An aspartate on a short loop between two strands is the most distinctive residue of this site, met in the starting design by four antibody side chains at once. It belongs to a DUF433 domain-containing protein from unclassified Bacteroidota, and the binder is an antibody Fv.

Target sequence: MEILEQNVPLRTDDRGVVRVGNTRVLFELVVRSYLQGHTPEEIVRQYSTLELADVYGALAYFLQHRDQVEEYLEQREEQAAEVRRKLDEAGAAVEVEISLGPHS

Starting design: VH: EVQLVQSGAEVKKPGSSVKVSCKASGYTSIDIVSHWVRQAPGQGLEWIGEIQLTLGLTNYNQKFKDRATLTVDKSTSTAYMELSSLRSEDTAVYYCARLYFDVETGSLIDIWGQGTLVTVSS VL: DIQMTQSPSSVSASVGDRVTITCKASQGIDDKLAWYQQKPGKSPKLLIYAADNLQSGVPSRFSDSGSGTDFTLTISSLQPEDFATYFCQQLYDTPYTFGGGTKVEIK

Predicted structure:
């Protein structure tokens, strides 16, 4: 049997935000759901646009690169916290695309 | 405040490789993507690819996927673009660019290197 | 790949003229369009990203409009420093393709 190379199912957008597969689902949401004890199958039910193989591939990347992914998650939290603070100061509605939920 | 300084001009023979460096001077705390773009003399802009600086994830324009390699050395804040199997039509100015979202202003900020002329001739 | 069709390829205009440049995407790109100015021998410089997000230091005579597939850059009153080449770029999906450019020249 020939073992073929496979692409990591993670895509970076124009602002450096990483999403899973060909979906808009944020990488950090999949990782956090996994860390809360959800299986890949449960994660697909939670985020129905995901393909199961892409969830397994994304989590495999996380498990193989834990330090870099944890750094990424911290950066995403910092970005989301700063946006939230700026919106609170301005009294504005939530219009920013950073760190939004699974239905983006 | 943040500047991108690219390596110097290169003259290459067909079939060889070139590796262009792009070093950031100054600091930003925001994680960003390093893009690579080229411009042949008198021509428009062509996107080569990108690398996400924290995760090392790359995306390539399919035109270059078999010949281009993007890397980053996070310890020196230096991104690299290597292009192999050079042809005369690869003669261009090669730019690195970083795009980042400035939360304070709510704007996308672009920072461009000065460009690196790569000339491919016999 | 998303193709970006930019028109006109050049325009000859006088100081004070209104100049309009268009970009058409081969598919919907939401508002993820950037406009760049490039002067000879220089790197591109971002003018506007994602409608109404004029970059710091860019004069208010620059504006854009559109969403989906059809986008327009307008210079309301052309100034001497605006003679340059302008490019659009979609930032919706990789490869992040550019339009062919529009050279704005002195009449």
């Amino acid at each position: 049997m020939e073992i073929l190379e496979q692409n990591v199912p993670l895509r970076t957008d124009d602002r450096g935000v990483v999403r899973v597969g060909n979906t808009r689902v944020l990488f950090e949401l999949v990782v956090r759901s996994y860390l809360q004890g959800h299986t890949p199958e449960e994660i697909v039910r939670q985020y129905s646009t995901l393909e199961l193989a892409d969830v397994y591939g994304a989590l495999a990347y996380f498990l193989q690169h834990r330090d870099q992914v944890e750094e990424y998650l911290e950066q995403r939290e910092e970005q989301a916290a700063e946006v939230r603070r700026k919106l609170d100061e301005a009294g504005a509605a939530v219009e920013v695309e950073i760190s939004l939920g699974p239905h983006s | 405040e943040v500047q991108l300084v690219q390596s110097g001009a290169e003259v290459k023979k067909p079939g060889s490789s070139v590796k262009v460096s792009c070093k950031a001077s100054g600091y930003t705390s925001i994680d960003i993507v390093s893009h690579w773009v080229r411009q042949a003399p008198g021509q428009g802009l062509e996107w080569i690819g990108e690398i996400q600086l924290t995760l090392g994830l790359t995306n390539y324009n399919q035109k270059f996927k078999d010949r281009a390699t993007l890397t980053v050395d996070k310890s020196t804040s230096t991104a690299y673009m290597e292009l192999s199997s050079l042809r005369s039509e690869d003669t261009a100015v090669y730019y690195c660019a970083r795009l980042y979202f400035d939360v304070e202003t709510g704007s996308l900020i672009d920072i461009w290197g000065q460009g690196t002329l790569v000339t491919v001739s016999s | 790949d998303i193709q970006m069709t930019q028109s006109p390829s050049s325009v000859s205009a006088s100081v004070g003229d209104r100049v309009t440049i268009t970009c058409k995407a081969s598919q919907g790109i939401d508002d993820k369009l950037a406009w760049y100015q490039q002067k000879p021998g220089k790197s591109p410089k971002l003018l506007i990203y994602a409608a109404d997000n004029l970059q710091s230091g860019v004069p208010s005579r620059f504006s854009d409009s559109g969403s989906g597939t059809d986008f327009t850059l307008t210079i309301s009153s052309l100034q001497p420093e605006d003679f340059a080449t302008y490019f659009c770029q979609q930032l919706y999906d990789t490869p992040y393709t550019f339009g062919g450019g529009t050279k704005v020249e002195i009449k």

Numbering runs sequentially along each chain, not by an antibody scheme. Binder residues are marked VH or VL, and the rest are the target's. That aspartate, Asp14, faces VL, while CDR-H2 lies where the target's strands meet its helices, and CDR-H3 reaches the helix bearing Glu82 and Lys86. Nothing here is measured in a lab: the structures are predicted, and each effect is judged from the computed interface.

## VH position 55

The first mutant, VH Leu55Phe, is predicted to be very harmful. In CDR-H2, the leucine nestles among Val18, Phe27, Gln68, Val69 and Tyr72, with a backbone hydrogen bond to Tyr61. With phenylalanine, the Fv has no reliable placement on the target. The ring is probably too broad and rigid for this largely hydrophobic pocket.

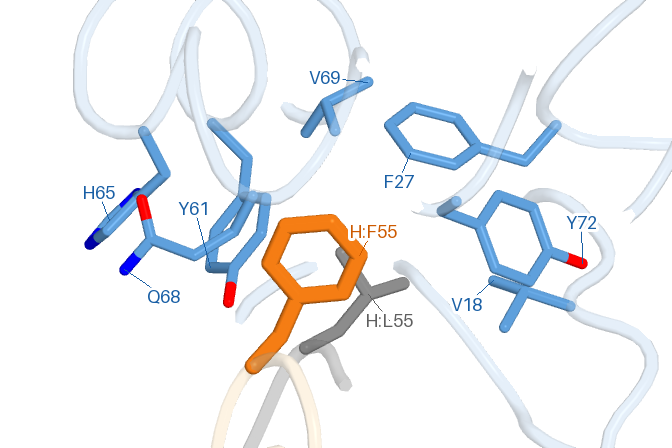
VH Leu55Phe laid onto the earlier pose, with the old side chain gray, the new one orange, and target residues including Val18, Phe27 and Tyr72 blue. Each close-up shows one of several predicted models, with close polar atoms joined by dashes; the discussion ignores those that don't recur across predictions.

## VH position 101

VH Phe101Tyr is predicted to be harmless, though no help. Either ring lies against Arg15 from this CDR-H3 position, and the added hydroxyl finds no hydrogen-bond partner on the target. The starting design remains the incumbent.

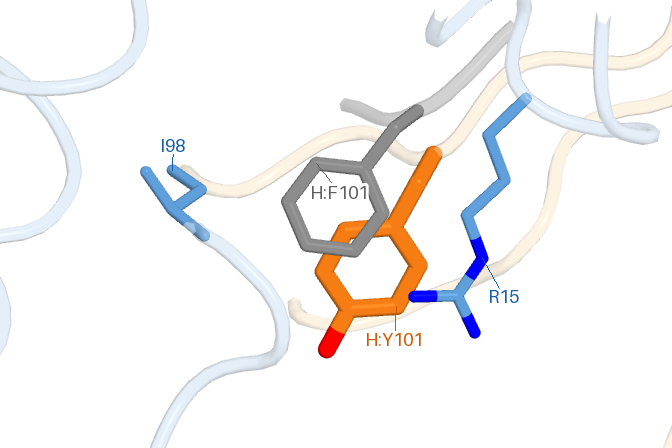
VH Phe101Tyr with target Arg15 and Ile98.

## VH position 52

With VH Gln52Leu, the modelled interaction gets much weaker. This CDR-H2 glutamine rests against Thr12, whereas the mutant cannot be placed with confidence. One contact hardly explains so large a loss, but leucine's branched, nonpolar end may fit poorly where a slender polar side chain sits.

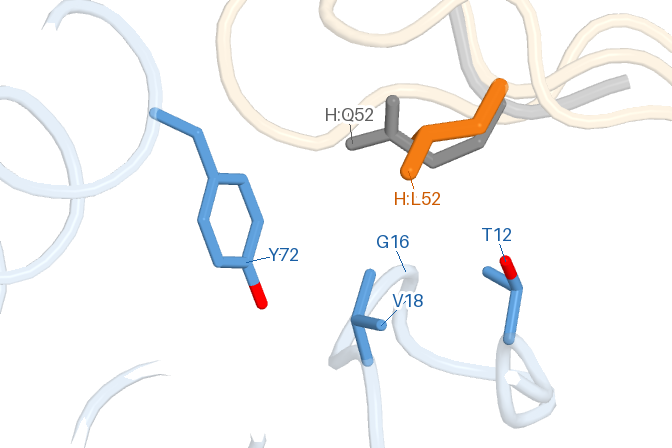
VH Gln52Leu with target Thr12, Gly16, Val18 and Tyr72.

## VL position 96

VL Tyr96Thr underperforms in silico. The CDR-L3 tyrosine leans on Asp14 and hydrogen-bonds to the backbone of Thr12 and Asp14. Threonine keeps no consistent contact, presumably because its hydroxyl sits too near its own backbone to reach the target loop. The tyrosine stays.

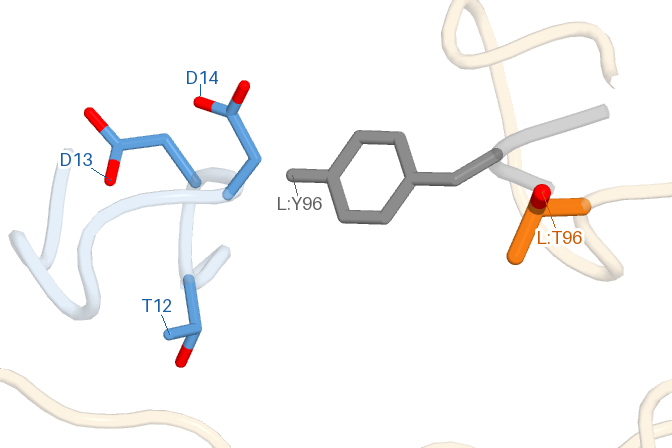
VL Tyr96Thr with target Thr12, Asp13 and Asp14.

## VH position 103

VH Val103Phe is predicted to boost binding and becomes the incumbent. In CDR-H3, valine contacts Glu82 and Val83 and makes a backbone hydrogen bond to Lys86. Phenylalanine gives up that bond and lies against Gln79 and Val83. Its larger surface may cover this stretch of helix well enough to repay the loss.

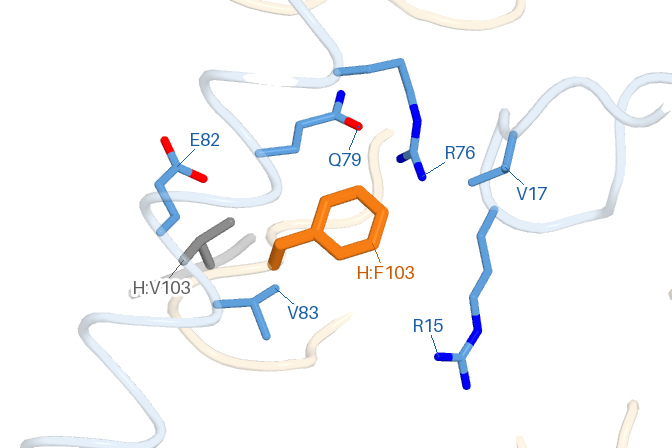
VH Val103Phe with target residues including Gln79, Glu82 and Val83.

## Proline at VH 103

The modelled interaction gets weaker with VH Phe103Pro. Proline recovers the backbone bond to Lys86 and touches Glu82, but loses Gln79 and Val83. That hydrogen bond is apparently not enough, and proline may also constrain the loop awkwardly. The incumbent keeps phenylalanine.

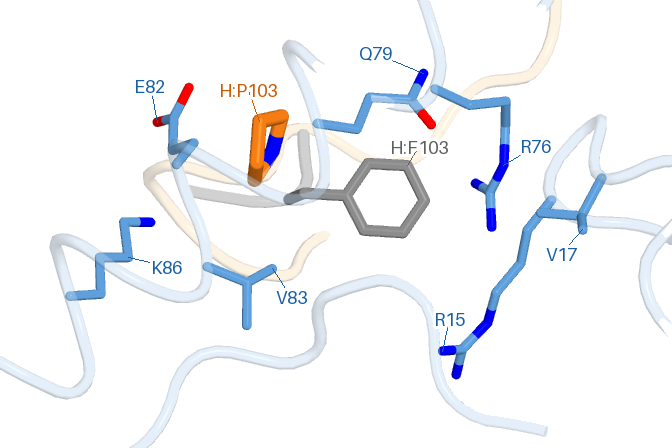
VH Phe103Pro with target residues including Gln79, Glu82, Val83 and Lys86.

## VL position 32

VL Lys32His outperforms the incumbent in silico and is carried forward. The CDR-L1 lysine sits against Asp14 and forms a salt bridge with it, but also brings its positive charge close to Arg15. Histidine makes no lasting contact with the target. Since it is shorter and mostly neutral, my reading is that relieving the repulsion outweighs losing the salt bridge.

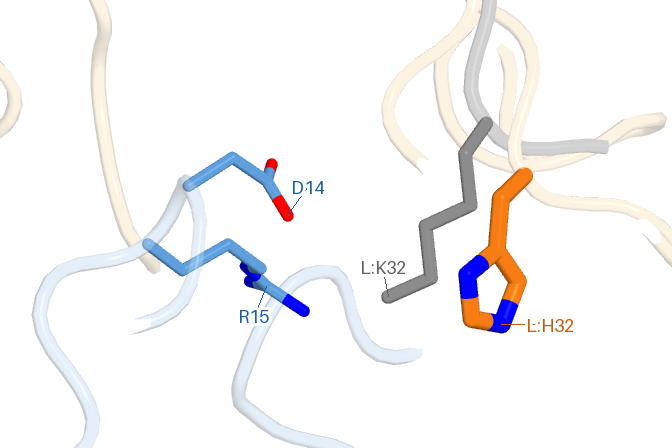
VL Lys32His with target Asp14 and Arg15.

## VH positions 103 and 110

Together, VH Phe103Leu and VH Asp110Leu are predicted to be helpful, and both enter the incumbent. The phenylalanine by now lies against Glu78 and Glu82, which leucine only grazes. VH 110, also in CDR-H3, has no stable target contact as either residue.

The interface shifts elsewhere, too. VH Gln52 and VH Leu55 gain packing against Val18, while VH Val33 loses Gly16, and VH His35 loses its packing and hydrogen bond with Asp14. The Fv may be settling differently, but neither edit can be credited alone.

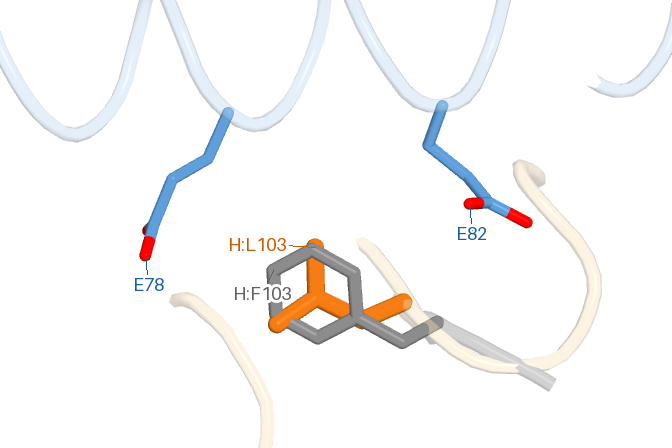
VH Phe103Leu with target Glu78 and Glu82.

## Threonine at VH 52

VH Gln52Thr is predicted to diminish binding and is not kept. In the incumbent, glutamine reaches Val18 and Tyr72, whereas threonine meets only Thr12. VH Leu55 also loses Val18, and VH Phe101 loses Val83. Polarity alone seems insufficient: threonine and leucine both branch earlier than glutamine, which suggests that its reach and shape matter.

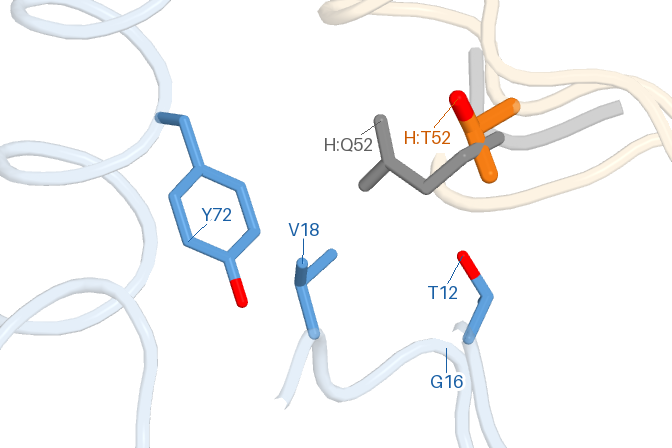
VH Gln52Thr with target Thr12, Gly16, Val18 and Tyr72.

## VH positions 30 and 31

Pairing VH Ile30Asn with VH Asp31Asn in CDR-H1 leaves the modelled interaction about the same. The isoleucine rests on Gln75 and Glu78, and its replacement keeps Gln75 while hydrogen-bonding to Glu78 and Gln79. VH 31 only brushes Gln75 either way. The new bonds may simply replace bonds to water, and neither edit is retained.

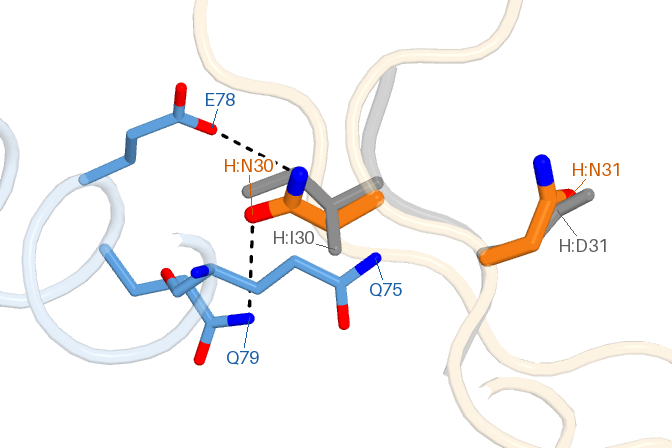
VH Ile30Asn and VH Asp31Asn with target Gln75, Glu78 and Gln79.

## VH positions 56 and 103

The mutant combining VH Gly56Leu and VH Leu103Val roughly matches the incumbent in silico. The CDR-H2 glycine has no regular target contact, and leucine there just skims Gln68. At VH 103, valine keeps leucine's faint contact with Glu78 and Glu82 and adds an equally faint one with Arg85. Both positions look peripheral, although opposing effects could cancel. The incumbent stands.

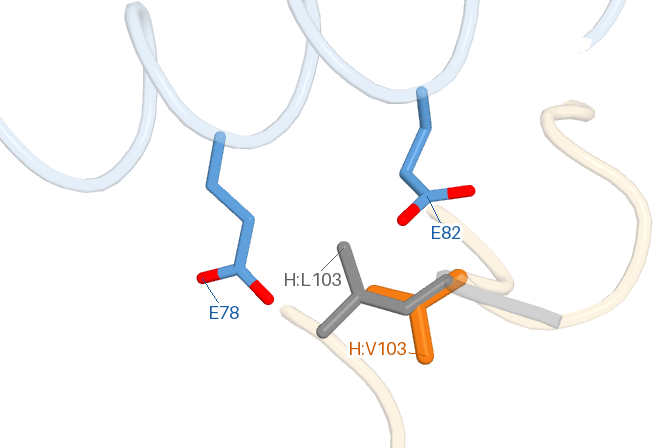
VH Leu103Val with target Glu78 and Glu82.

## Histidine at VH 55

VH Leu55His is predicted to diminish binding sharply. Leucine still fills the pocket lined by Val18, Phe27, Gln68, Val69 and Tyr72 and keeps its backbone bond to Tyr61. Histidine, like phenylalanine, yields no trustworthy arrangement of the complex. A flat ring seems ill suited here, and burying polar nitrogens would add to the cost. Leucine stays.

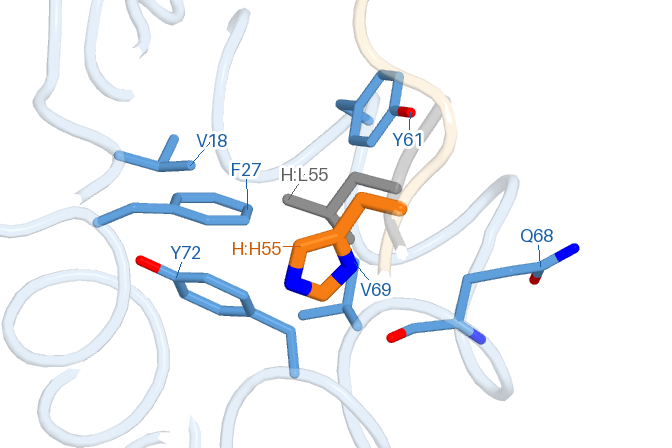
VH Leu55His laid onto the earlier pose, with target residues including Val18, Phe27, Tyr61 and Tyr72.

## Arginine at VH 103

Predicted binding hardly moves with VH Leu103Arg. Where leucine only grazes Glu78 and Glu82, arginine lies along Glu78 and forms a salt bridge with it. The charge suits this acidic patch, but desolvating and ordering a long side chain may use up the gain. The edit is not carried forward.

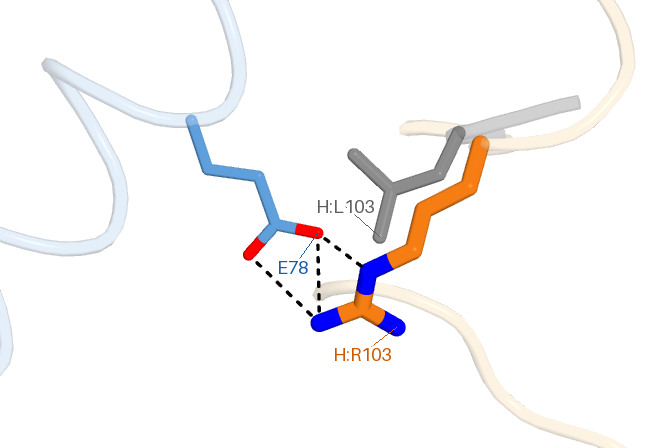
VH Leu103Arg with target Glu78.

## VH position 30 alone

On its own, VH Ile30Asn is predicted to be harmless but brings no gain. Packing against Gln75 and Glu78 gives way to a hydrogen bond with Glu78, apparently an even trade. This agrees with the earlier CDR-H1 double mutant, and isoleucine remains.

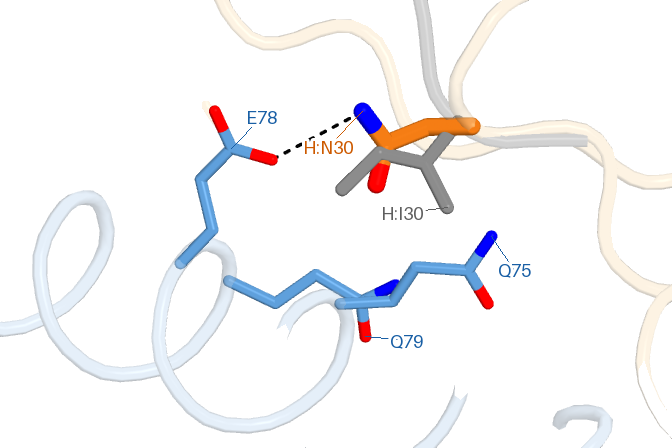
VH Ile30Asn with target Gln75, Glu78 and Gln79.

## VL position 49

VL Tyr49Gln performs about as well as the incumbent in silico. This framework tyrosine hydrogen-bonds to both the side chain and backbone of Asp14 and rests against Arg15, while glutamine scarcely reaches Asp14. The contacts do not explain why losing so much costs so little. The incumbent is unchanged.

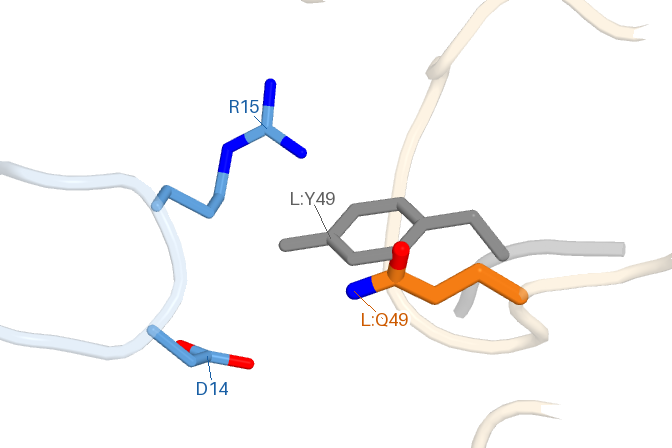
VL Tyr49Gln with target Asp14 and Arg15.

## The resulting design

The best design carries VH Val103Leu, VH Asp110Leu and VL Lys32His relative to the start. It far outperforms the starting design in silico, and its interface is predicted with confidence.

Final design: VH: EVQLVQSGAEVKKPGSSVKVSCKASGYTSIDIVSHWVRQAPGQGLEWIGEIQLTLGLTNYNQKFKDRATLTVDKSTSTAYMELSSLRSEDTAVYYCARLYFDLETGSLILIWGQGTLVTVSS VL: DIQMTQSPSSVSASVGDRVTITCKASQGIDDHLAWYQQKPGKSPKLLIYAADNLQSGVPSRFSDSGSGTDFTLTISSLQPEDFATYFCQQLYDTPYTFGGGTKVEIK

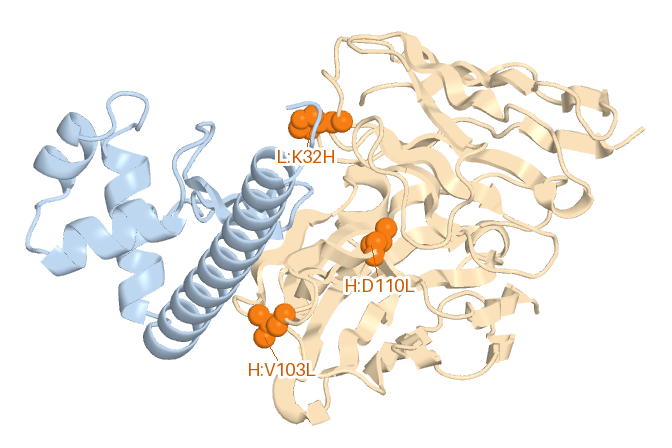
The whole final complex, with the target pale blue, the binder pale orange, and side chains that differ from the start as orange spheres.

## What this target wants

Above all, the predictions favor a closely fitted CDR-H2. VH 55 wants leucine in the pocket around Val18, Phe27 and Tyr72, and VH 52 wants the reach of glutamine toward Val18 and Tyr72. VH Thr54 and VH Leu57 extend this patch, and VH Lys74 pairs with Glu71, though no mutant tests them.

At the Asp14 loop, the predictions favor tyrosine at VL 96, long enough to bond to the target backbone, and histidine over lysine at VL 32, near Arg15. Along the helix from Gln75 to Val83, they are more permissive. VH Phe101 ends up packed there, VH 30 accepts isoleucine or asparagine, and VH 103 accepts leucine or arginine in a design carrying VH Leu110. Extra hydrogen bonds or a salt bridge to Glu78 bring no computed gain.

The choices to avoid, on these predictions, are aromatic rings at VH 55, leucine or threonine at VH 52, a short side chain such as threonine at VL 96, proline at VH 103, and probably positive charge beside Arg15.